# A nanobody on the helix and strand surface of a putative thioesterase

The binder covered a tryptophan- and leucine-bearing helix, the loop after it and a neighbouring tyrosine-rich strand on a putative thioesterase domain-containing protein from Oceanospirillales. All structures and binding effects here were computed, and only experiments could confirm them.

Target sequence: MLRAMEVDYRLYDGKQLQLTCPLSPNINDKGTFFGGSMSALTTICGWTMTSLKALEAGVNCDAVIAEQNLQFLTPARSELTAICECTTPETFTSCLQAGRRARLDLTVSLHSDGECVANFSGRYVAIPT

Starting nanobody: QVQLVESGGGLVQAGGSLRLSCAASGNVNNRLITGWYRQTPGSQRELVATIVELRGLEAGNTNYVDSVKGRFTISGDNAKNTVYLQMSSLKPEDTAVYYCNLNLMNMGGMKVYDYWGQGTQVTVSS

Predicted complex (target, then binder):
């Protein structure tokens, strides 16, 4: 499923992560972005950020999502960009380095043609392996 | 399967420099995060530096522990599947076995695969 979506990286600078997802393989019968693909993209963006922050803290983890909310704002008719910003909380790093699970609450916005088309929030848990 | 080979360790006088290399072989089409770790006898392995190199992006995001900031530089050469740690102003406290760690992130499976090298000894004499 996710390979067929053609998700790719656009940016990561240690605070902001951007992923892109093209319309063509994710188009519905109305010519807009399929809502299931929008949901998957936001979930993956948060998962990727959580995994990056855990690895940058020097801890190999499994990351899981515990809670999420997605609000669709307007139909998308072109490539999506998912944007997530996160300054790593000190407690996230200290918990992981102590061998404990760490929570990371993230928001992700989806953009198409410069317009925000969806807002996502998710609670992720990094579990040291 | 991915294999990592560290090289460039050795004996150096305090104040000197060394460059460590971590060459990856196998199916590493797009490396994601490479880290250098070090370990002294009787201590746990500690993080030294990381570089995040994402497919399609030229600049890598780097992080360092405070004890090496300004002295060590991590960099990558994607054409050679190699990551470097340039160590300058070396201190006896930097004496350790240095390990390379590579993490491959599979977004489709939401899975991270990690690989470790065998380590290279760095000894800094006073």
């Amino acid at each position: 499923m996710l390979r067929a979506m053609e998700v790719d990286y656009r940016l990561y600078d240690g605070k902001q992560l951007q992923l892109t997802c093209p319309l063509s393989p994710n188009i519905n019968d109305k010519g807009t972005f399929f809502g299931g693909s929008m949901s998957a993209l936001t979930t993956i963006c948060g998962w990727t950020m959580t995994s990056l922050k855990a690895l940058e803290a020097g801890v190999n983890c499994d990351a899981v999502i515990a809670e999420q909310n997605l609000q669709f704002l307007t139909p998308a008719r072109s490539e999506l960009t998912a944007i997530c910003e996160c300054t790593t909380p000190e407690t996230f790093t200290s918990c992981l380095q102590a061998g404990r699970r760490a929570r990371l609450d993230l928001t992700v916005s989806l953009h198409s043609d410069g317009e925000c088309v969806a807002n996502f929030s998710g609670r992720y848990v990094a579990i040291p392996t | 399967q991915v294999q990592l080979v560290e090289s460039g360790g050795g004996l150096v006088q305090a104040g000197g420099s060394l460059r460590l290399s971590c060459a990856a072989s196998g199916n590493v089409n797009n490396r994601l995060i490479t880290g250098w770790y070090r370990q002294t006898p009787g201590s746990q392995r500690e993080l030294v530096a990381t570089i995040v190199e994402l497919r399609g992006l030229e600049a890598g995001n780097t992080n360092y522990v405070d004890s090496v900031k300004g002295r060590f530089t991590i960099s990558g050469d994607n054409a050679k599947n190699t990551v470097y740690l340039q160590m300058s102003s070396l201190k006896p406290e930097d004496t350790a076995v240095y390990y390379c760690n590579l993490n491959l992130m599979n977004m489709g499976g939401m899975k991270v695969y990690d690989y470790w090298g065998q380590g290279t000894q760095v000894t800094v004499s006073s």

Numbering runs sequentially along each chain and follows no antibody scheme. Every mutation was in the binder, and each design was built on and compared with the template, the best design up to that point.

## CDR3 and the edges of the site

According to the prediction, Gly108Ala + Gly109Leu made the binder better at holding the target, and this design became the template. In CDR3, Ala108 only grazed target Leu2 and Arg3, and Leu109 found no lasting partner. Direct contacts therefore explained little, though replacing glycines may have stiffened the loop.

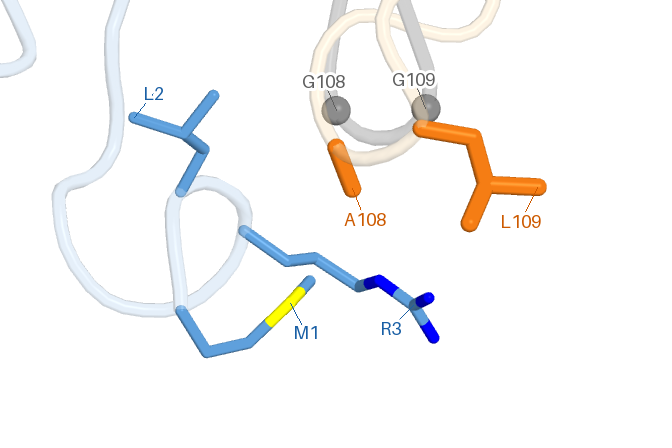
Gly108Ala + Gly109Leu near target Met1, Leu2 and Arg3, with old side chains in gray, new ones in orange and target residues in blue. These views use one predicted model apiece and draw its polar contacts as dashes; the description keeps to bonds found in a majority of the models.

Asn106Ser + Asp114Gly was computed to be strongly unfavorable for binding. Binder Asp114 had hydrogen-bonded to Asn60 in the target's loop, which glycine could not do with no side chain, and Ser106 gave up a faint touch on target Trp47. The pose shifted, plausibly because a polar anchor was gone.

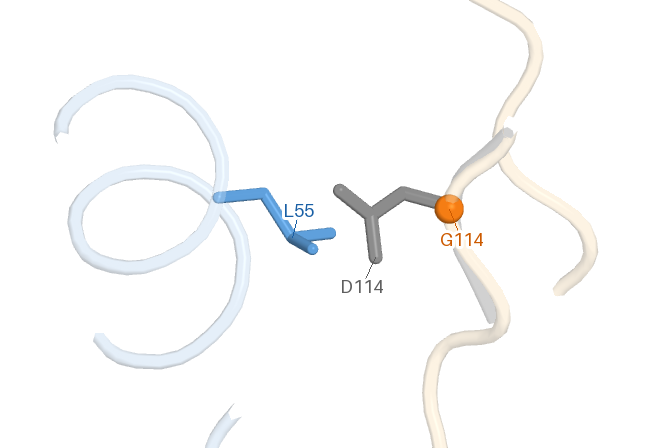
Asp114Gly near target Leu55, with the old binder laid onto the new pose.

## The helix around target Leu52 and Leu55

With Leu32Asn + Leu54Ile + Asn103Lys + Val112Ile, predicted engagement with the target faded. Lys103 gained a hydrogen bond to target Asn60, Ile112 reached target Leu55, and Ile54 kept the leucine's partners. In CDR1, however, Asn32 lost the leucine's hold on target Leu52 and Leu55. A polar amide probably suited that greasy patch poorly.

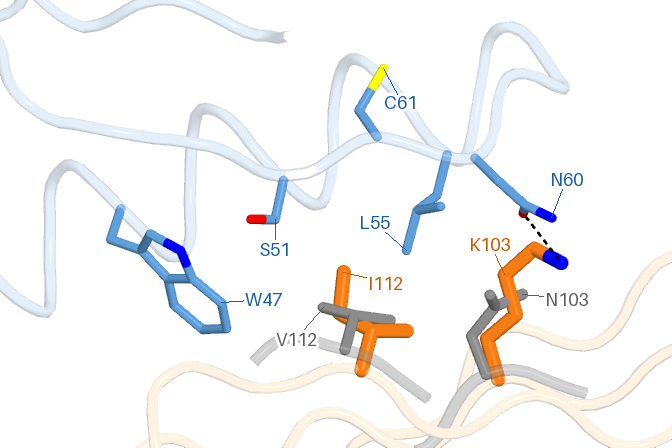
Val112Ile and Asn103Lys with target Trp47, Ser51, Leu55 and Asn60.

The modelled outcome of Ile33Met + Val52Thr + Met110Leu was a large loss of binding. The backbone of Leu110 gained a hydrogen bond to target Trp47, but Met33 lost target Glu56, and Thr52 in CDR2 lost target Tyr12. The binder's framework residues Tyr37 and Leu47 also let go of target Gly58, so the disturbance spread beyond the mutated sites.

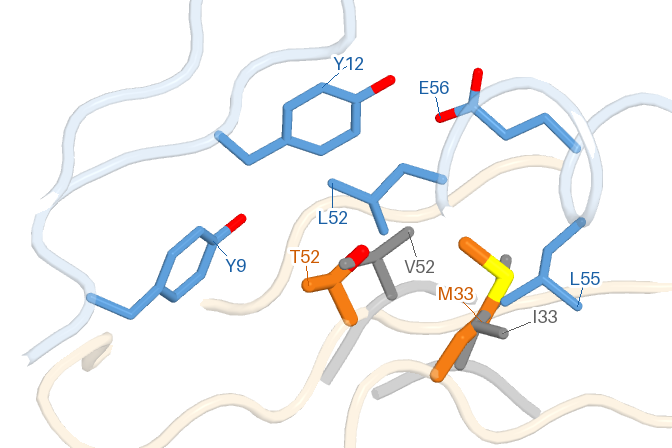
Val52Thr and Ile33Met with target Tyr12, Leu52, Leu55 and Glu56.

Ile33Thr + Arg55Thr + Asn103Asp was predicted to make the binder much worse at holding the target. Thr33 kept target Leu55 but lost Glu56, while binder position 55 remained marginal. Asp103 still lay against target Leu55. A smaller, more polar residue and a new charge beside that leucine may both have been costly.

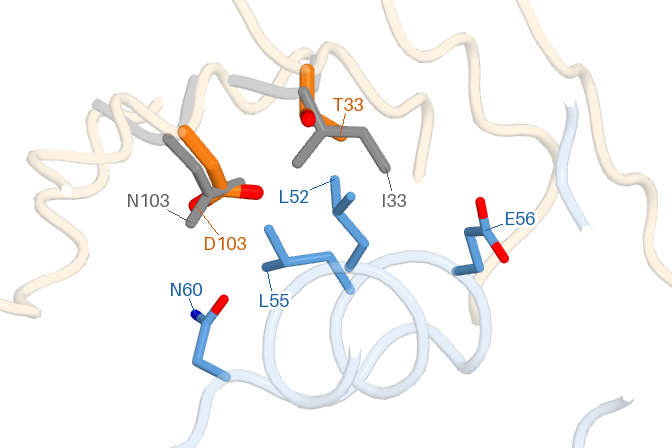
Ile33Thr and Asn103Asp with target Leu52, Leu55, Glu56 and Asn60.

## Target Trp47 and its neighbours

Ile33Met + Arg55Pro + Met107Leu + Met110Leu had a favorable computed effect on binding, and all four mutations entered the template. Met33 now spanned target Leu52, Leu55 and Glu56, and Pro55 rested against target Tyr9, which arginine had only brushed. Leu107 traded target Val7, Tyr9, Leu19 and Ile44 for Trp47, to which the Leu110 backbone hydrogen-bonded. Ile33Met and Met110Leu had fared badly alongside Val52Thr, which cast suspicion on that threonine without proving it responsible.

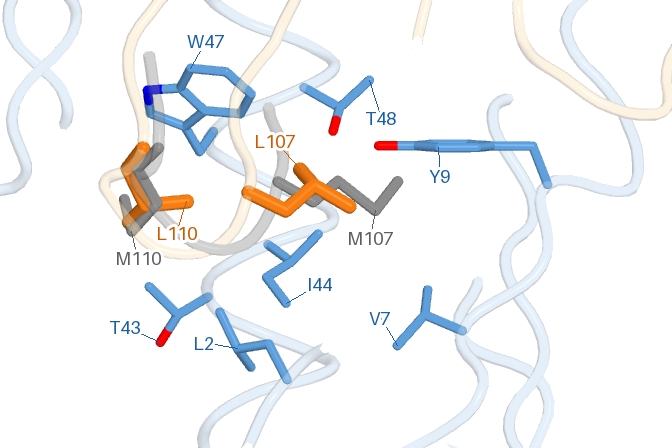
Met107Leu and Met110Leu with target Val7, Tyr9, Ile44 and Trp47.

For Leu54Asn + Asn103Ile + Val112Leu, predicted engagement fell sharply, and the modelling produced no reliable arrangement of the complex. In the template, binder Leu54 had touched target Tyr9, Asn103 had touched target Leu55 and bonded to Asn60, and Val112 had leaned on target Trp47. Reversing the polarity of the first two could have been disruptive, but no new contacts were available to check this.

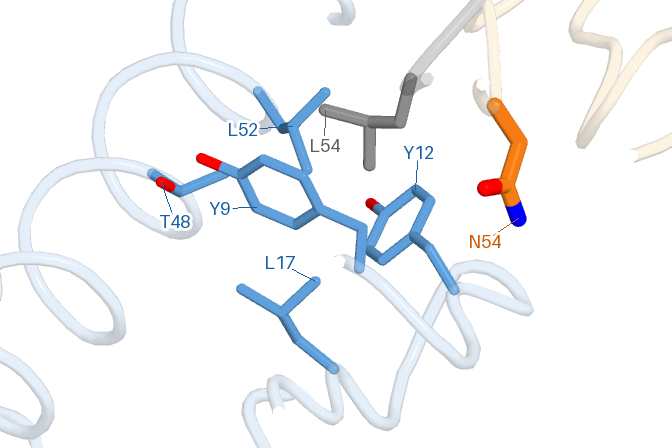
Leu54Asn near target Tyr9, Tyr12 and Leu52, with the variant laid onto the earlier design's pose.

The predicted outcome of Leu32Met + Asn103Thr was no real change in binding, and the template was kept. Met32 retained target Leu52 and Leu55 and extended to Trp47 and Ser51. Thr103 lost the hydrogen bond to target Asn60, and binder Met33 lost target Leu52. Gains and losses may have cancelled.

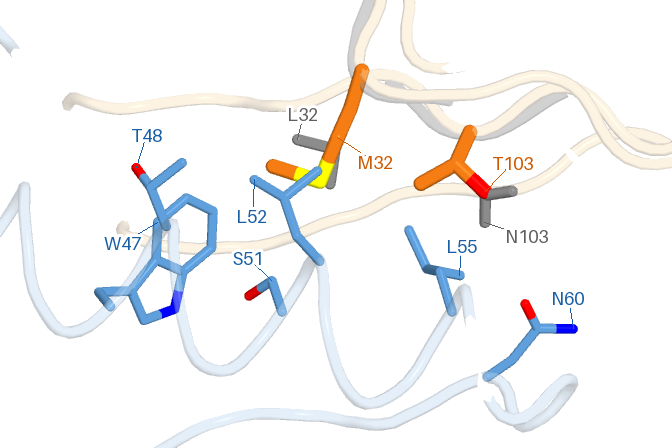
Leu32Met and Asn103Thr with target Trp47, Ser51, Leu52, Leu55 and Asn60.

According to the prediction, Leu110Met + Asp114Arg left the binder no better or worse at holding the target, so neither was adopted. Met110 kept its backbone bond to target Trp47 and added Thr43. Arg114 preserved the bond to target Asn60 and added one to the Cys61 backbone. Tolerance of this charge reversal suggested that hydrogen bonding mattered more than charge at binder position 114.

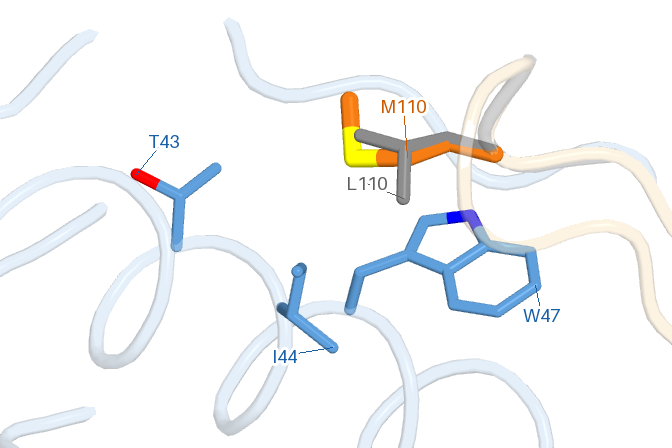
Leu110Met with target Thr43, Ile44 and Trp47.

## The strand from target Tyr9 to Tyr12

The computed effect of Leu57Arg + Leu110Ile was strongly unfavorable. In CDR2, Leu57 had lain along target Arg10 and Leu11. Arginine formed a salt bridge with target Asp8, but lost Leu11 and brought its positive charge close to that of Arg10. Ile110 still touched target Trp47 but without the backbone bond, so either mutation could have contributed.

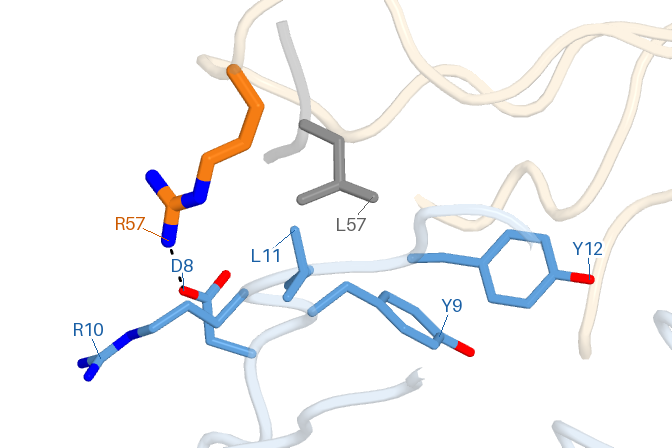
Leu57Arg with target Asp8, Arg10 and Leu11.

With Leu54Ile + Val112Ile + Asp114Ser, predicted engagement intensified, and this design became the template. Ile54 stayed on target Tyr9, Ile112 added target Ser51 to Trp47, and Ser114 kept the bond to target Asn60. Binder Asn101 also bonded to Asn60, perhaps given room by the smaller serine, and Leu57 reached target Tyr9 as Pro55 eased away. Both isoleucines had appeared in an earlier losing design, which pointed toward Leu32Asn or Asn103Lys as the trouble there.

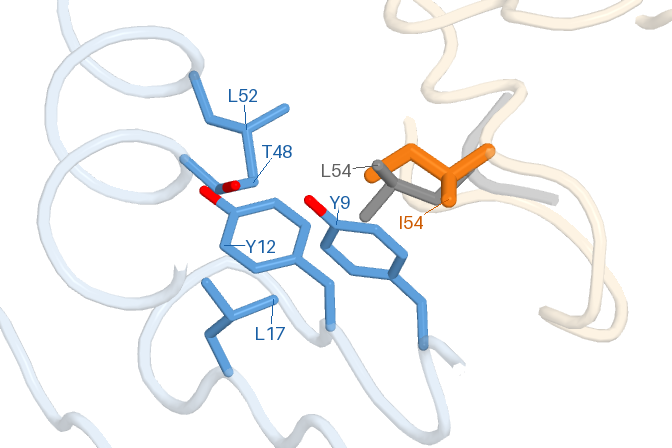
Leu54Ile with target Tyr9, Tyr12 and Leu52.

The modelled outcome of Leu32Ile + Gly56Met + Leu57Phe was a large loss of binding. Ile32 exchanged target Leu55 for Tyr9, Met56 only skimmed target Asp8 and Tyr9, and Phe57 lost target Leu11. Binder Asn101 and Asn103 lost their bonds to target Asn60, as did the Leu110 backbone to Trp47. The new residues were all hydrophobic, so shape was the likelier problem.

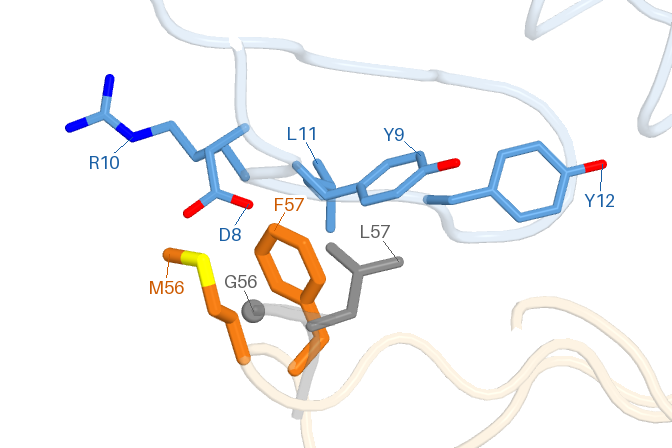
Leu57Phe and Gly56Met with target Asp8, Tyr9, Arg10 and Leu11.

Val52Phe + Pro55Ser + Leu57Tyr was predicted to make the binder far worse at holding the target. Phe52 added target Tyr9 and Leu11, and Ser55 bonded to the backbone of target Arg10, but Tyr57 made no lasting contact. The pose moved, separating binder Leu32 from target Leu55 and breaking the bond from binder Tyr37 to target Gly58. The aromatic rings may have been too bulky for the original fit.

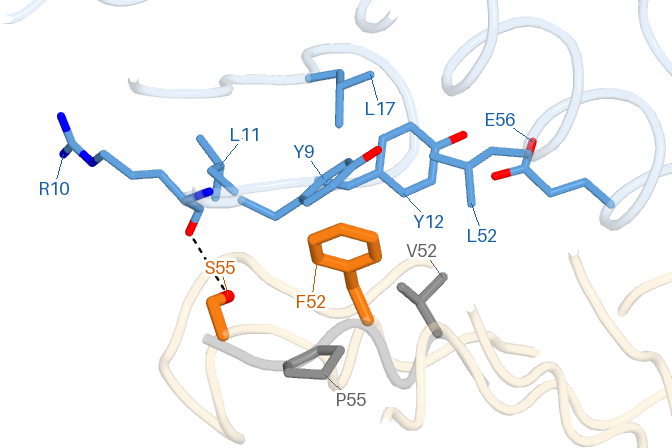
Val52Phe and Pro55Ser with target Tyr9, Arg10, Leu11, Tyr12 and Leu52.

## Where the helix meets the strand

Leu32Val + Thr50Ile + Met105Val was computed to be strongly unfavorable for binding. Val32, like isoleucine before it, swapped target Leu55 for Tyr9. Binder Met105 had bridged target Tyr9 and Trp47, whereas valine reached only Trp47. Ile50 pressed against target Glu56, and the framework lost target Gly58. The valines probably lacked the reach these positions needed.

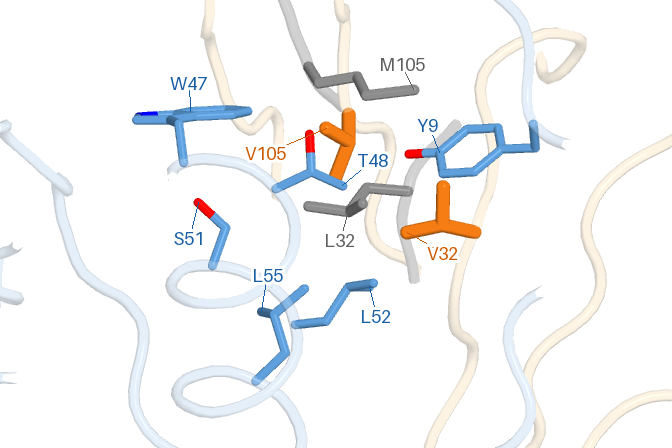
Leu32Val and Met105Val with target Tyr9, Trp47, Leu52 and Leu55.

For Met33Phe + Val52Thr + Ile54Leu + Leu110Pro, predicted engagement dropped steeply. Phe33 and Thr52 both lost target Leu52, although Leu54 added target Tyr12. Pro110 touched target Ile44 and Trp47 but lacked the backbone bond. Uncovering Leu52 and constraining CDR3 were both plausible costs.

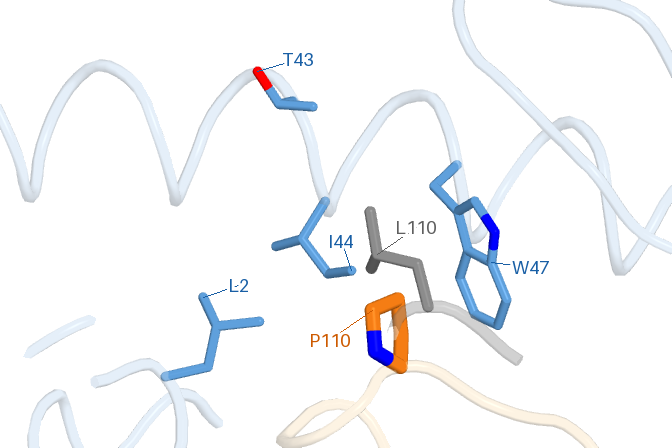
Leu110Pro with target Thr43, Ile44 and Trp47.

The predicted outcome of Leu32Val + Ile54Phe + Leu107Met + Ser114Asn was a loss of binding. Phe54 added target Tyr12, Leu17 and Leu52, but Val32 left both helix leucines, and Met107 exchanged target Trp47 for Val7. Asn114 merely grazed target Asn60, which also lost its bonds from binder Asn101 and Asn103. The ring's wider coverage apparently did not compensate.

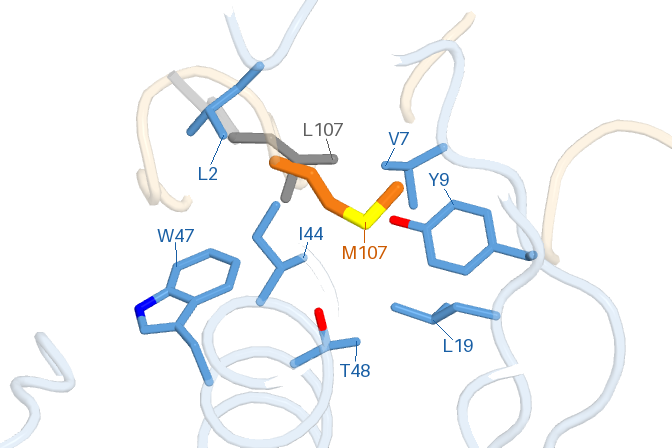
Leu107Met with target Val7, Tyr9, Ile44 and Trp47.

According to the prediction, Thr50Arg + Ile54Met + Leu110Asp made the binder much worse at holding the target. Arg50 bonded to the backbone of target Glu56, Met54 kept target Tyr9, and binder Glu58 gained a salt bridge with target Arg10. Yet Asp110 hardly met target Trp47, and binder Met33 lost target Leu52 and Glu56. A carboxylate was probably a poor match for the tryptophan and the nearby target Asp62.

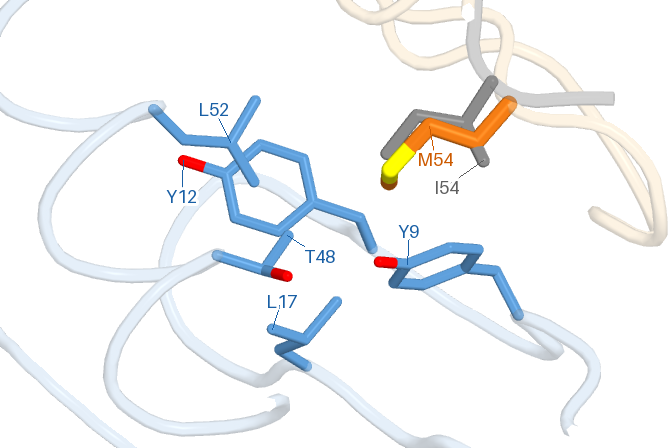
Ile54Met with target Tyr9, Tyr12 and Leu52.

## What the predictions favor on this surface

The best design carried Ile33Met, Leu54Ile, Arg55Pro, Met107Leu, Gly108Ala, Gly109Leu, Met110Leu, Val112Ile and Asp114Ser. It was predicted to bind far better than the starting nanobody, with a confidently modelled interface.

Its sequence: QVQLVESGGGLVQAGGSLRLSCAASGNVNNRLMTGWYRQTPGSQRELVATIVEIPGLEAGNTNYVDSVKGRFTISGDNAKNTVYLQMSSLKPEDTAVYYCNLNLMNLALLKIYSYWGQGTQVTVSS

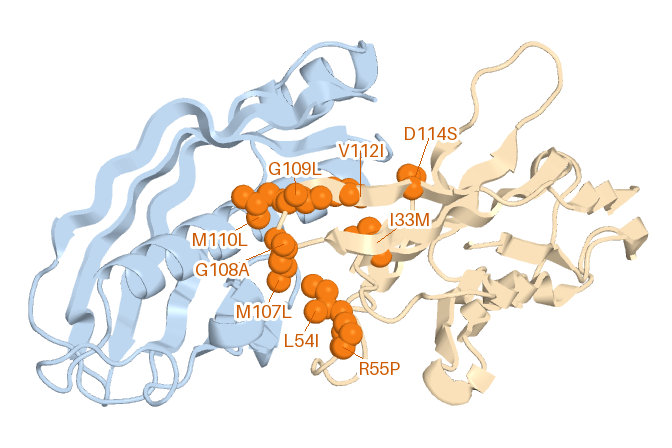
The whole final complex, with the target in pale blue, the binder in pale orange and side chains that differ from the start as orange spheres.

Mutations always came in groups, so preferences at single positions remain inferences. The predictions favored aliphatic cover for the target's helix: leucine or methionine at binder position 32 and Met33 over target Leu52 and Leu55, with Met105, Leu107, leucine or methionine at 110, and Ile112 around target Trp47. Along the target's Tyr9 to Tyr12 strand, they favored binder Val52, Ile54 and Leu57.

Polar groups suited the target's loop and its margin. Binder Asn101, Asn103 and a hydrogen-bonding residue at 114 met target Asn60, while Tyr37 bonded to the target's Gly58 backbone and Lys111 paired with target Asp62.

The predictions argued against polar or beta-branched residues at binder position 32, threonine or phenylalanine at 52, arginine or aromatics at 57, isoleucine, proline or aspartate at 110, and glycine at 114. New salt bridges and broader aromatic contacts did not rescue designs that loosened their hold on the helix.